Interface changes in a minibinder for inosine-5'-monophosphate dehydrogenase

Target, from an unclassified Mesorhizobium (possibly a single domain of the enzyme): MQVQEIMSRRTELVGPNTTIRDAARKMRADNLGALPVGENDRLVGMVTDRDIVMRGVAEERSAGNTTVREVMSEHVYWCFDDADITDAAKIMAKHQVRRLPVINHDKRLVGVIALADLGRTDEEAAKIALEGVSEATDDPRR

Starting binder, 84 residues: DDDDDDDDDDDDDDELDRAFRRAYRETMRLVMGRGFHGFEAWDKLSSIYKKFKSAKSRKKRLELISELKELLDILKAEDEEEEQ

Modelled complex:
Amino acid sequence: MQVQEIMSRRTELVGPNTTIRDAARKMRADNLGALPVGENDRLVGMVTDRDIVMRGVAEERSAGNTTVREVMSEHVYWCFDDADITDAAKIMAKHQVRRLPVINHDKRLVGVIALADLGRTDEEAAKIALEGVSEATDDPRR
Amino acid sequence: DDDDDDDDDDDDDDELDRAFRRAYRETMRLVMGRGFHGFEAWDKLSSIYKKFKSAKSRKKRLELISELKELLDILKAEDEEEEQ
């Protein structure tokens, strides 16, 4: 089963110069907790609502002047749309991430696959990913 | 029917498609495992993939399989050096 068969299809990338206010509005409109960040059709990062709170609001940064680049996560793992979902689950487990941006062979972001998507579709892949993420929460440094 | 390797005259094409898909999946894993550091390998893998999808001759498909295996060997060698 391929990632593109179960992934959440997304609307549009946000740019790195998008304000955190506009990113938060898009998260609300699309009911998402994370948005991929793209520049020239390339994935350059990922911004989460947690990033906005912890690196924006908690540091008293202006929502209208602070950019996604200033708060986003730059160490991003991703998967191909035609990858097997068990390979996506292994990346989630190894790198302790609950979501992966999905990119096609034209360098375009085409969706996001989340741990919850695995849980509704493939019990083995979901178990692999969940067990890896749960082990990270037992690590005192995480 | 559940895939695109139906009952055509394609026994050799089935074998070439399987050989490509095996090497492709292994190469894909190495590219994805690098995160952002995989972008140059991504360009090479995606180019080979697109050419293979549009290739019509057996000779061209064999050349692309060979190119893919060369890429795979390079990526494996780089990963072994990083484990030092």

The site centred on the target's Trp78 and Phe80, with acidic Asp82, Asp84 and Asp87 along one edge and a loop carrying His105, Asp106 and Lys107 along another. The starting binder, the first baseline, met it with two helices and their connecting loop. All structures and binding effects here were computed, and only experiments could confirm them.

1. Tyr24→Met + Asp43→Glu + Leu45→Thr + Tyr49→Phe. Tyr24 had hydrogen-bonded to target Asp82 and His105, while the others met Lys107, Phe80 and His105, respectively. Predicted binding was greatly reduced, and the variant could not be placed reliably. Losing the Tyr24 hydrogen bonds may have contributed.

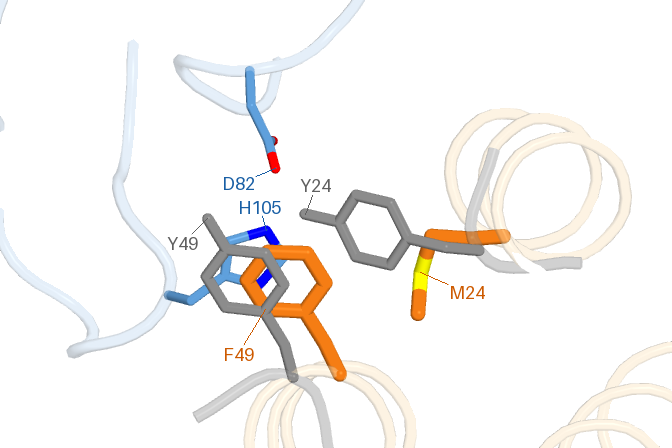
Tyr24→Met and Tyr49→Phe near target Asp82 and His105, with old side chains gray, new ones orange and target residues blue. In every panel, a dashed line is a polar contact in that particular model; the text counts only contacts that most of the models share.

2. Met28→Leu + Arg29→Asp + Leu45→Phe + Tyr49→Arg. Met28 and Leu45 had covered target Phe80, Arg29 had paired with Asp87, and Tyr49 had touched His105. Predicted affinity fell sharply. No dependable complex emerged, perhaps partly because an acid now faced an acid.

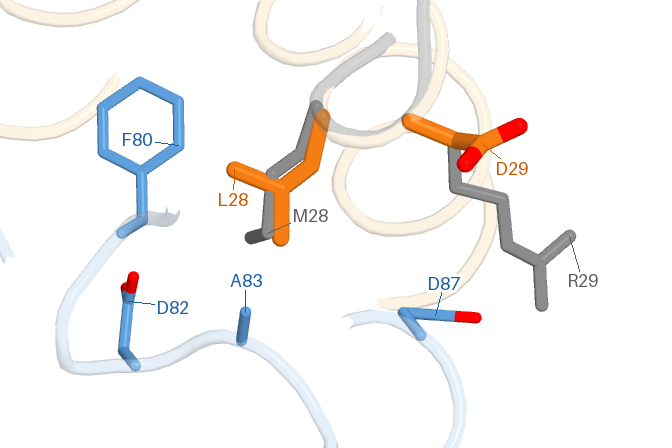
Met28→Leu and Arg29→Asp overlaid near target Phe80, Ala83 and Asp87.

3. Tyr24→Asp + Arg29→Lys altered the ring against target Asp82 and His105 and the salt bridge to Asp87. This variant was predicted to bind more weakly. Asp24 made no lasting contact, Lys29 touched Asp87 without bridging, and binder Arg25 lost its salt bridges. The target's acidic edge probably disfavored added negative charge.

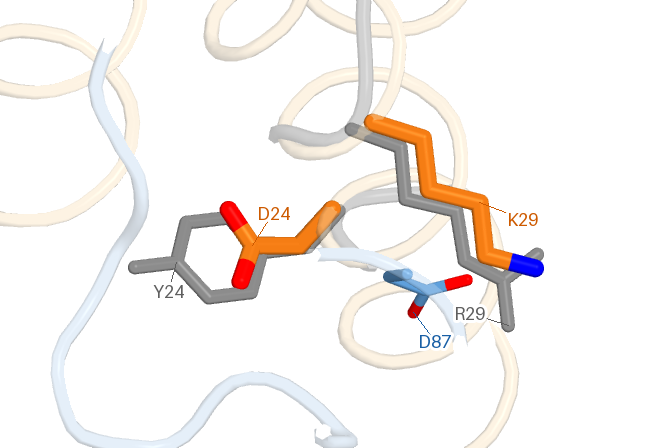
Tyr24→Asp and Arg29→Lys overlaid, with target Asp87.

4. Arg25→Tyr + Met28→Leu + Met32→Trp + Gly33→Thr. Arg25 had bridged target Asp84 and Asp87, both methionines had lain against Phe80 and Ala83, and Gly33 had grazed Tyr77 and His95. The set was predicted to weaken binding severely and gave no credible placement. Tryptophan may have crowded a space suited to flexible methionine.

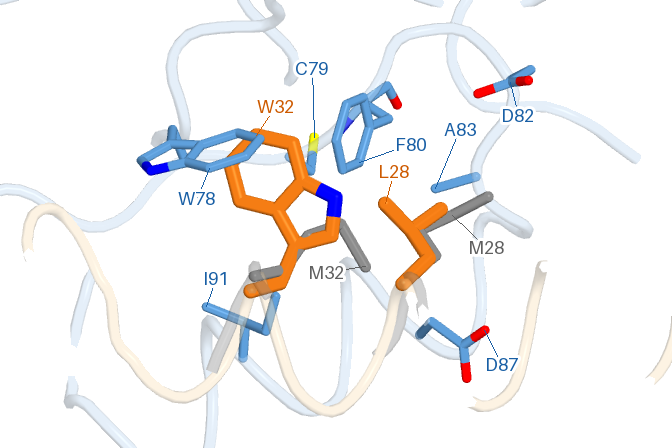
Met32→Trp and Met28→Leu overlaid near target Trp78, Phe80 and Ile91.

5. Arg29→Ile + Ser46→Tyr replaced a salt-bridge partner of target Asp87 and a hydrogen-bond partner of His105. Predicted affinity fell steeply, leaving the geometry uncertain. Lost charge pairing or added bulk could have been responsible.

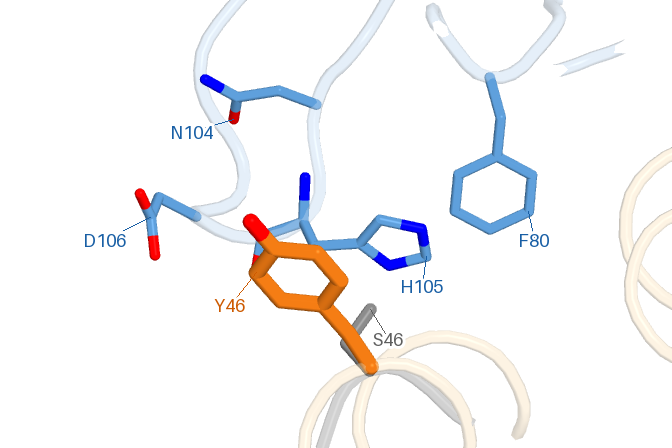
Ser46→Tyr overlaid near target Phe80, His105 and Asp106.

6. Arg25→Met + Gly33→Met + Arg34→Met + Asp43→Glu. Arg25 had paired with the target's acidic edge and Asp43 with Lys107, while the other two skimmed Tyr77. Predicted binding was much reduced. New contacts could not be assigned, though losing the Arg25 charge was a plausible cause.

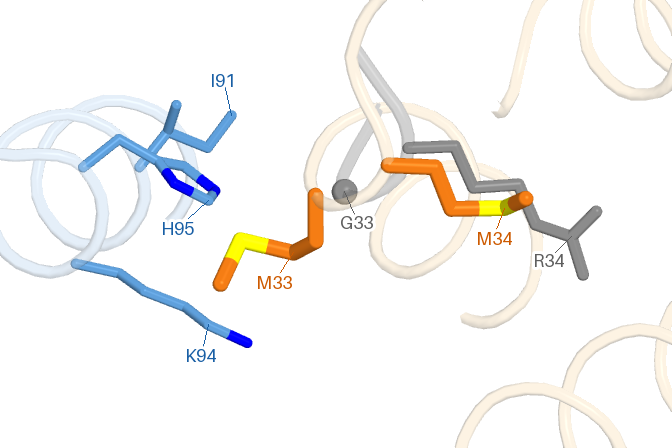
Gly33→Met and Arg34→Met near target Ile91, Lys94 and His95.

7. Met32→Trp + Arg34→Phe + Phe36→Gln + Ser46→His. Met32 had nestled among target Trp78, Phe80 and Ile91, Arg34 had brushed Tyr77, Phe36 had covered Val44 and Val76, and Ser46 had bonded to His105. The variant was predicted to bind far more weakly and had no reliable orientation. Larger residues at binder positions 32 and 46 were again suspects.

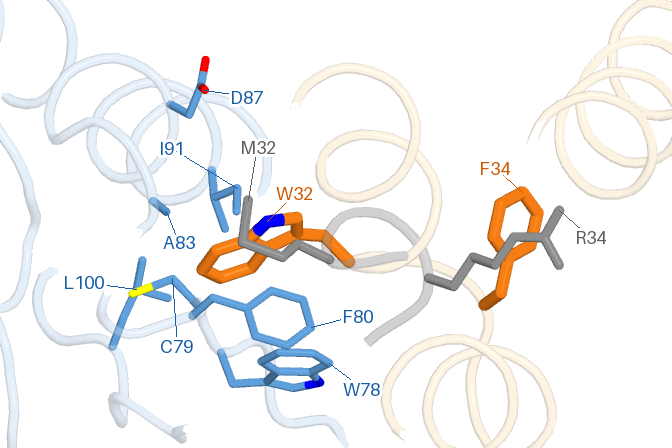
Met32→Trp and Arg34→Phe overlaid near target Trp78, Phe80 and Ile91.

8. Tyr24→Lys + Asp43→Glu + Leu45→Phe + Lys50→Arg. The old residues' target partners included Asp82, Lys107, Phe80 and Asp106, respectively. Predicted binding was essentially unchanged, so the starting design remained the baseline. Lys24 formed a salt bridge with Asp82, Glu43 and Arg50 preserved the existing ones, and Phe45 reached both Phe80 and His105. Complementary chemistry apparently sufficed, although binder Arg25 lost its bridge to Asp84.

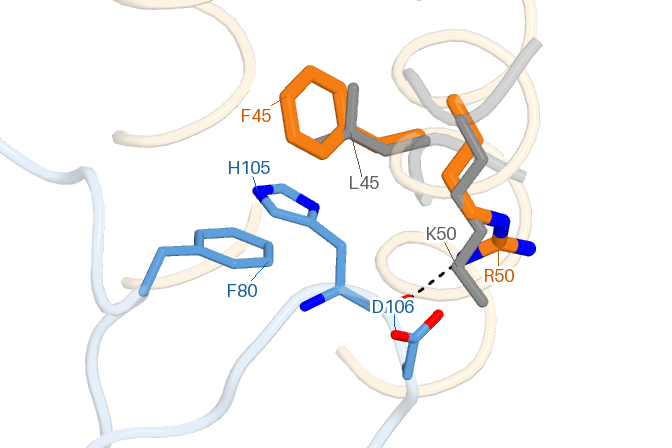
Lys50→Arg and Leu45→Phe beside target Phe80, His105 and Asp106.

9. Asp43→Glu + Tyr49→His. Asp43 had paired with target Lys107, and Tyr49 had leaned on His105. Predicted affinity fell. Both new residues made only glancing contact, and a new hydrogen bond from binder Arg25 to target Thr86 did not compensate. Since variant 8 tolerated Glu43, the smaller ring seemed the likelier cause.

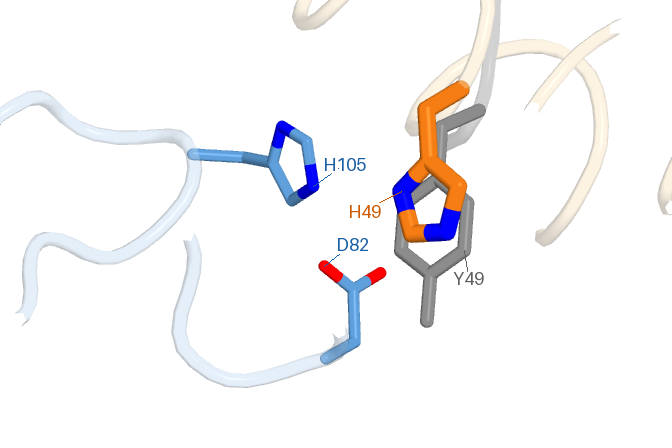
Tyr49→His near target Asp82 and His105.

10. Trp42→Thr replaced a large ring touching target Trp78, Phe80, Ile103 and Lys107. Predicted binding was improved, and this variant became the baseline. Thr42 kept all those partners except Ile103. The contacts did not explain the gain, though a smaller residue may have fitted more easily beside the target's rings.

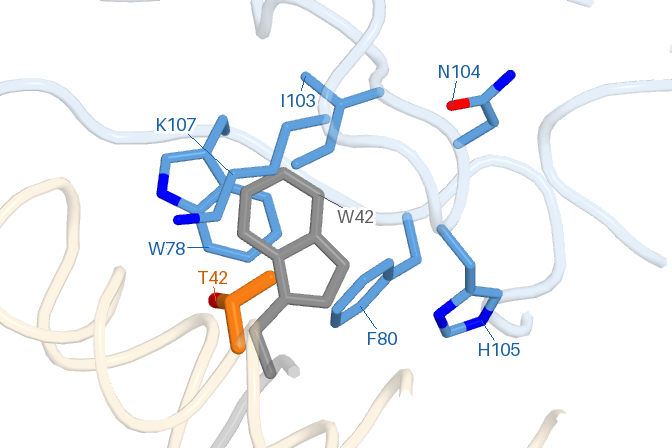
Trp42→Thr among target Trp78, Phe80, Ile103 and Lys107.

11. Tyr24→Trp + Met28→Ala + Phe36→Met + Phe39→Tyr. Tyr24 had bonded to target Asp82 and His105, Met28 had touched Phe80 and Ala83, and the phenylalanines had covered a patch including Val76, Trp78 and Ile103. Together the changes were predicted to weaken binding. Met36 stayed on Val76 and Tyr39 added hydrogen bonds to the target backbone, but Trp24 lost Asp82 and Ala28 lost Ala83. Those losses probably outweighed the additions.

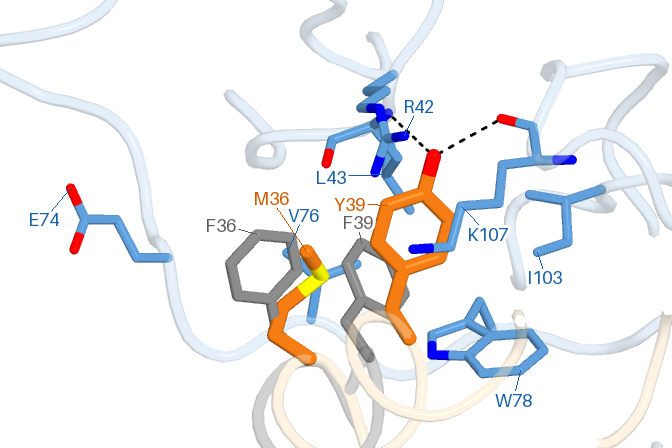
Phe39→Tyr and Phe36→Met near target Leu43, Val76, Trp78 and Lys107.

12. Ser46→Glu changed a small hydrogen-bond partner of target His105. Predicted affinity fell sharply. Glu46 still bonded to His105, but binder Tyr24 lost its hold on target Asp82, and Arg25 no longer rested against Asp84. A larger residue here may have shifted the binder, consistent with variants 5 and 7.

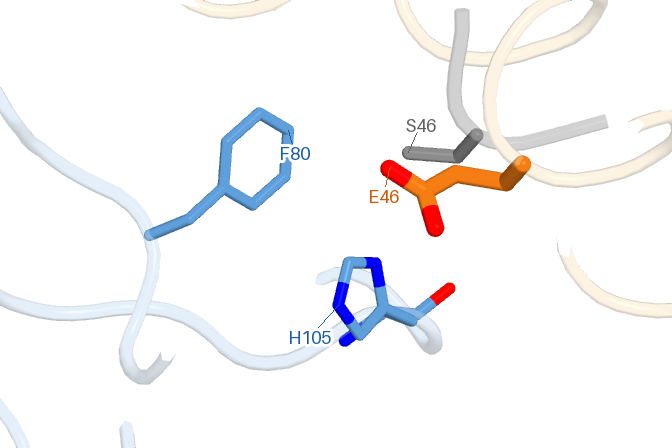
Ser46→Glu beside target Phe80 and His105.

13. Gly33→Arg + Tyr49→Val. Gly33 had lain near target Tyr77 and His95, and Tyr49 against His105. Predicted binding was reduced. Arg33 approached the positive target Lys94, and Val49 scarcely reached His105, suggesting charge repulsion, lost ring packing or both.

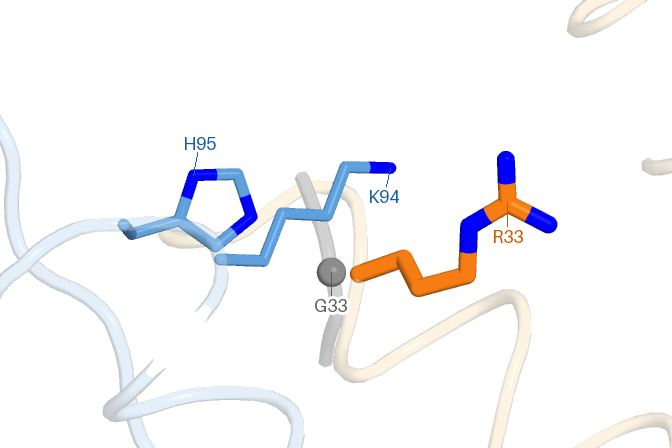
Gly33→Arg near target Lys94 and His95.

14. Met28→Gln + His37→Glu. Met28 had rested on target Phe80 and Ala83, whereas His37 had no persistent partner. The variant was predicted to bind more tightly, and both changes entered the baseline. Gln28 kept the packing and added a hydrogen bond to target Asp82, while Glu37 remained free. An amide plausibly suited this boundary between nonpolar and acidic surface, though neither change was tested alone.

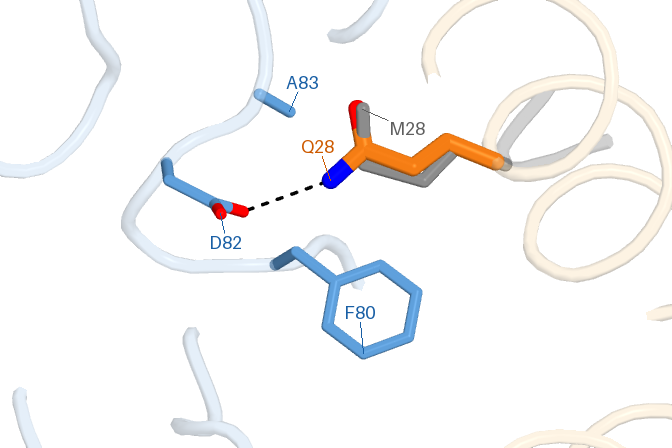
Met28→Gln beside target Phe80, Asp82 and Ala83.

15. Arg25→Gly + Arg29→Glu + Glu40→Ala + Asp43→Glu. Both arginines had bridged to the target's acidic edge, Glu40 had grazed Lys107, and Asp43 had paired with it. Predicted affinity fell. Glu43 kept that pairing, but Gly25 and Ala40 had no stable contacts, and Glu29 faced target Asp87. Trading attraction for repulsion was the likely cost.

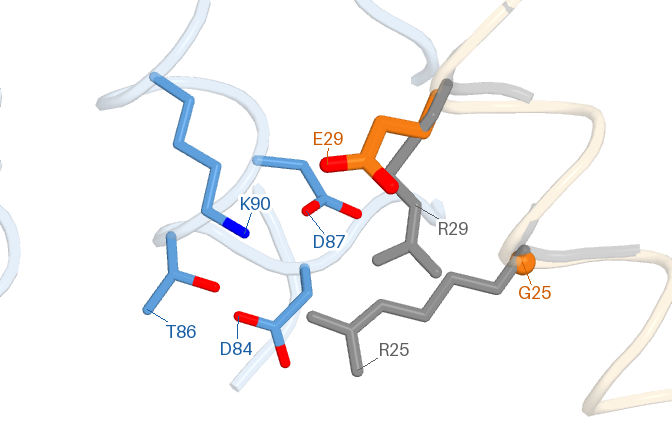
Arg25→Gly and Arg29→Glu near target Asp84, Thr86, Asp87 and Lys90.

16. Gly33→Ala + Phe36→Asn + Phe39→Arg + Thr42→Gln. Gly33 had skimmed target Tyr77 and His95, and Phe36 had covered Leu43, Val44 and Val76. Phe39 had touched target Trp78, Ile103 and Lys107, and Thr42 had met Trp78 and Phe80. The combination was predicted to strengthen binding and was kept. Asn36 hydrogen-bonded to the backbone of target Glu74 and Val76, binder Glu37 bonded to His75, and Ala33 and Gln42 retained the earlier contacts. The loop's new bonds may have outweighed Arg39 losing the packing and approaching target Arg42, but no change was isolated.

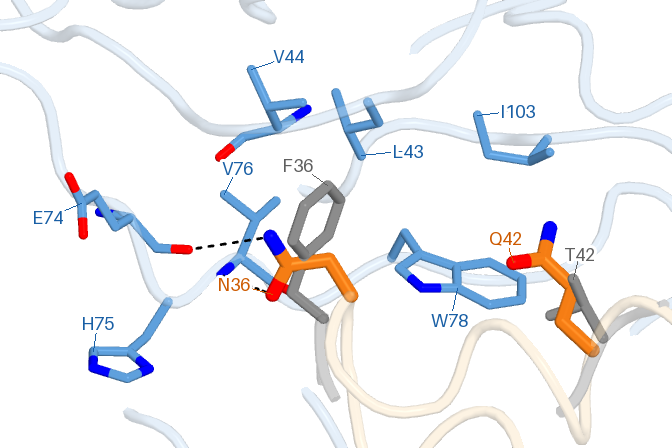
Phe36→Asn and Thr42→Gln near target Glu74, His75, Val76 and Trp78.

Variant 16, which inherited the changes of variant 14 and replaced the threonine of variant 10, was best overall and was predicted to bind far more tightly than the start: DDDDDDDDDDDDDDELDRAFRRAYRETQRLVMARGNEGREAQDKLSSIYKKFKSAKSRKKRLELISELKELLDILKAEDEEEEQ

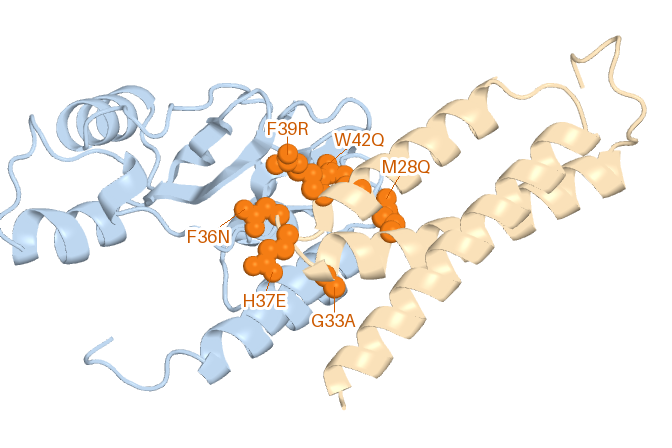
The final complex, with the target pale blue, the binder pale orange and side chains differing from the start as orange spheres.

The predictions favor a binder that covers target Trp78 and Phe80 with Val31, Met32 and Leu45, and has threonine or glutamine rather than tryptophan at position 42. They favor Arg25 and Arg29 opposite the target's acidic edge, with hydrogen-bond donors such as Tyr24 and Gln28 at Asp82. The target's His105 loop appears best matched by small Ser46, aromatic Tyr49, an acid at 43 and a base at 50. Asn36 and Glu37 can bond to target residues 74–76, although their support came only from combined changes. The predictions argue against acids at binder positions 24 and 29 and larger residues at 46, and more tentatively against tryptophan at 32, arginine at 33 and smaller residues at 49.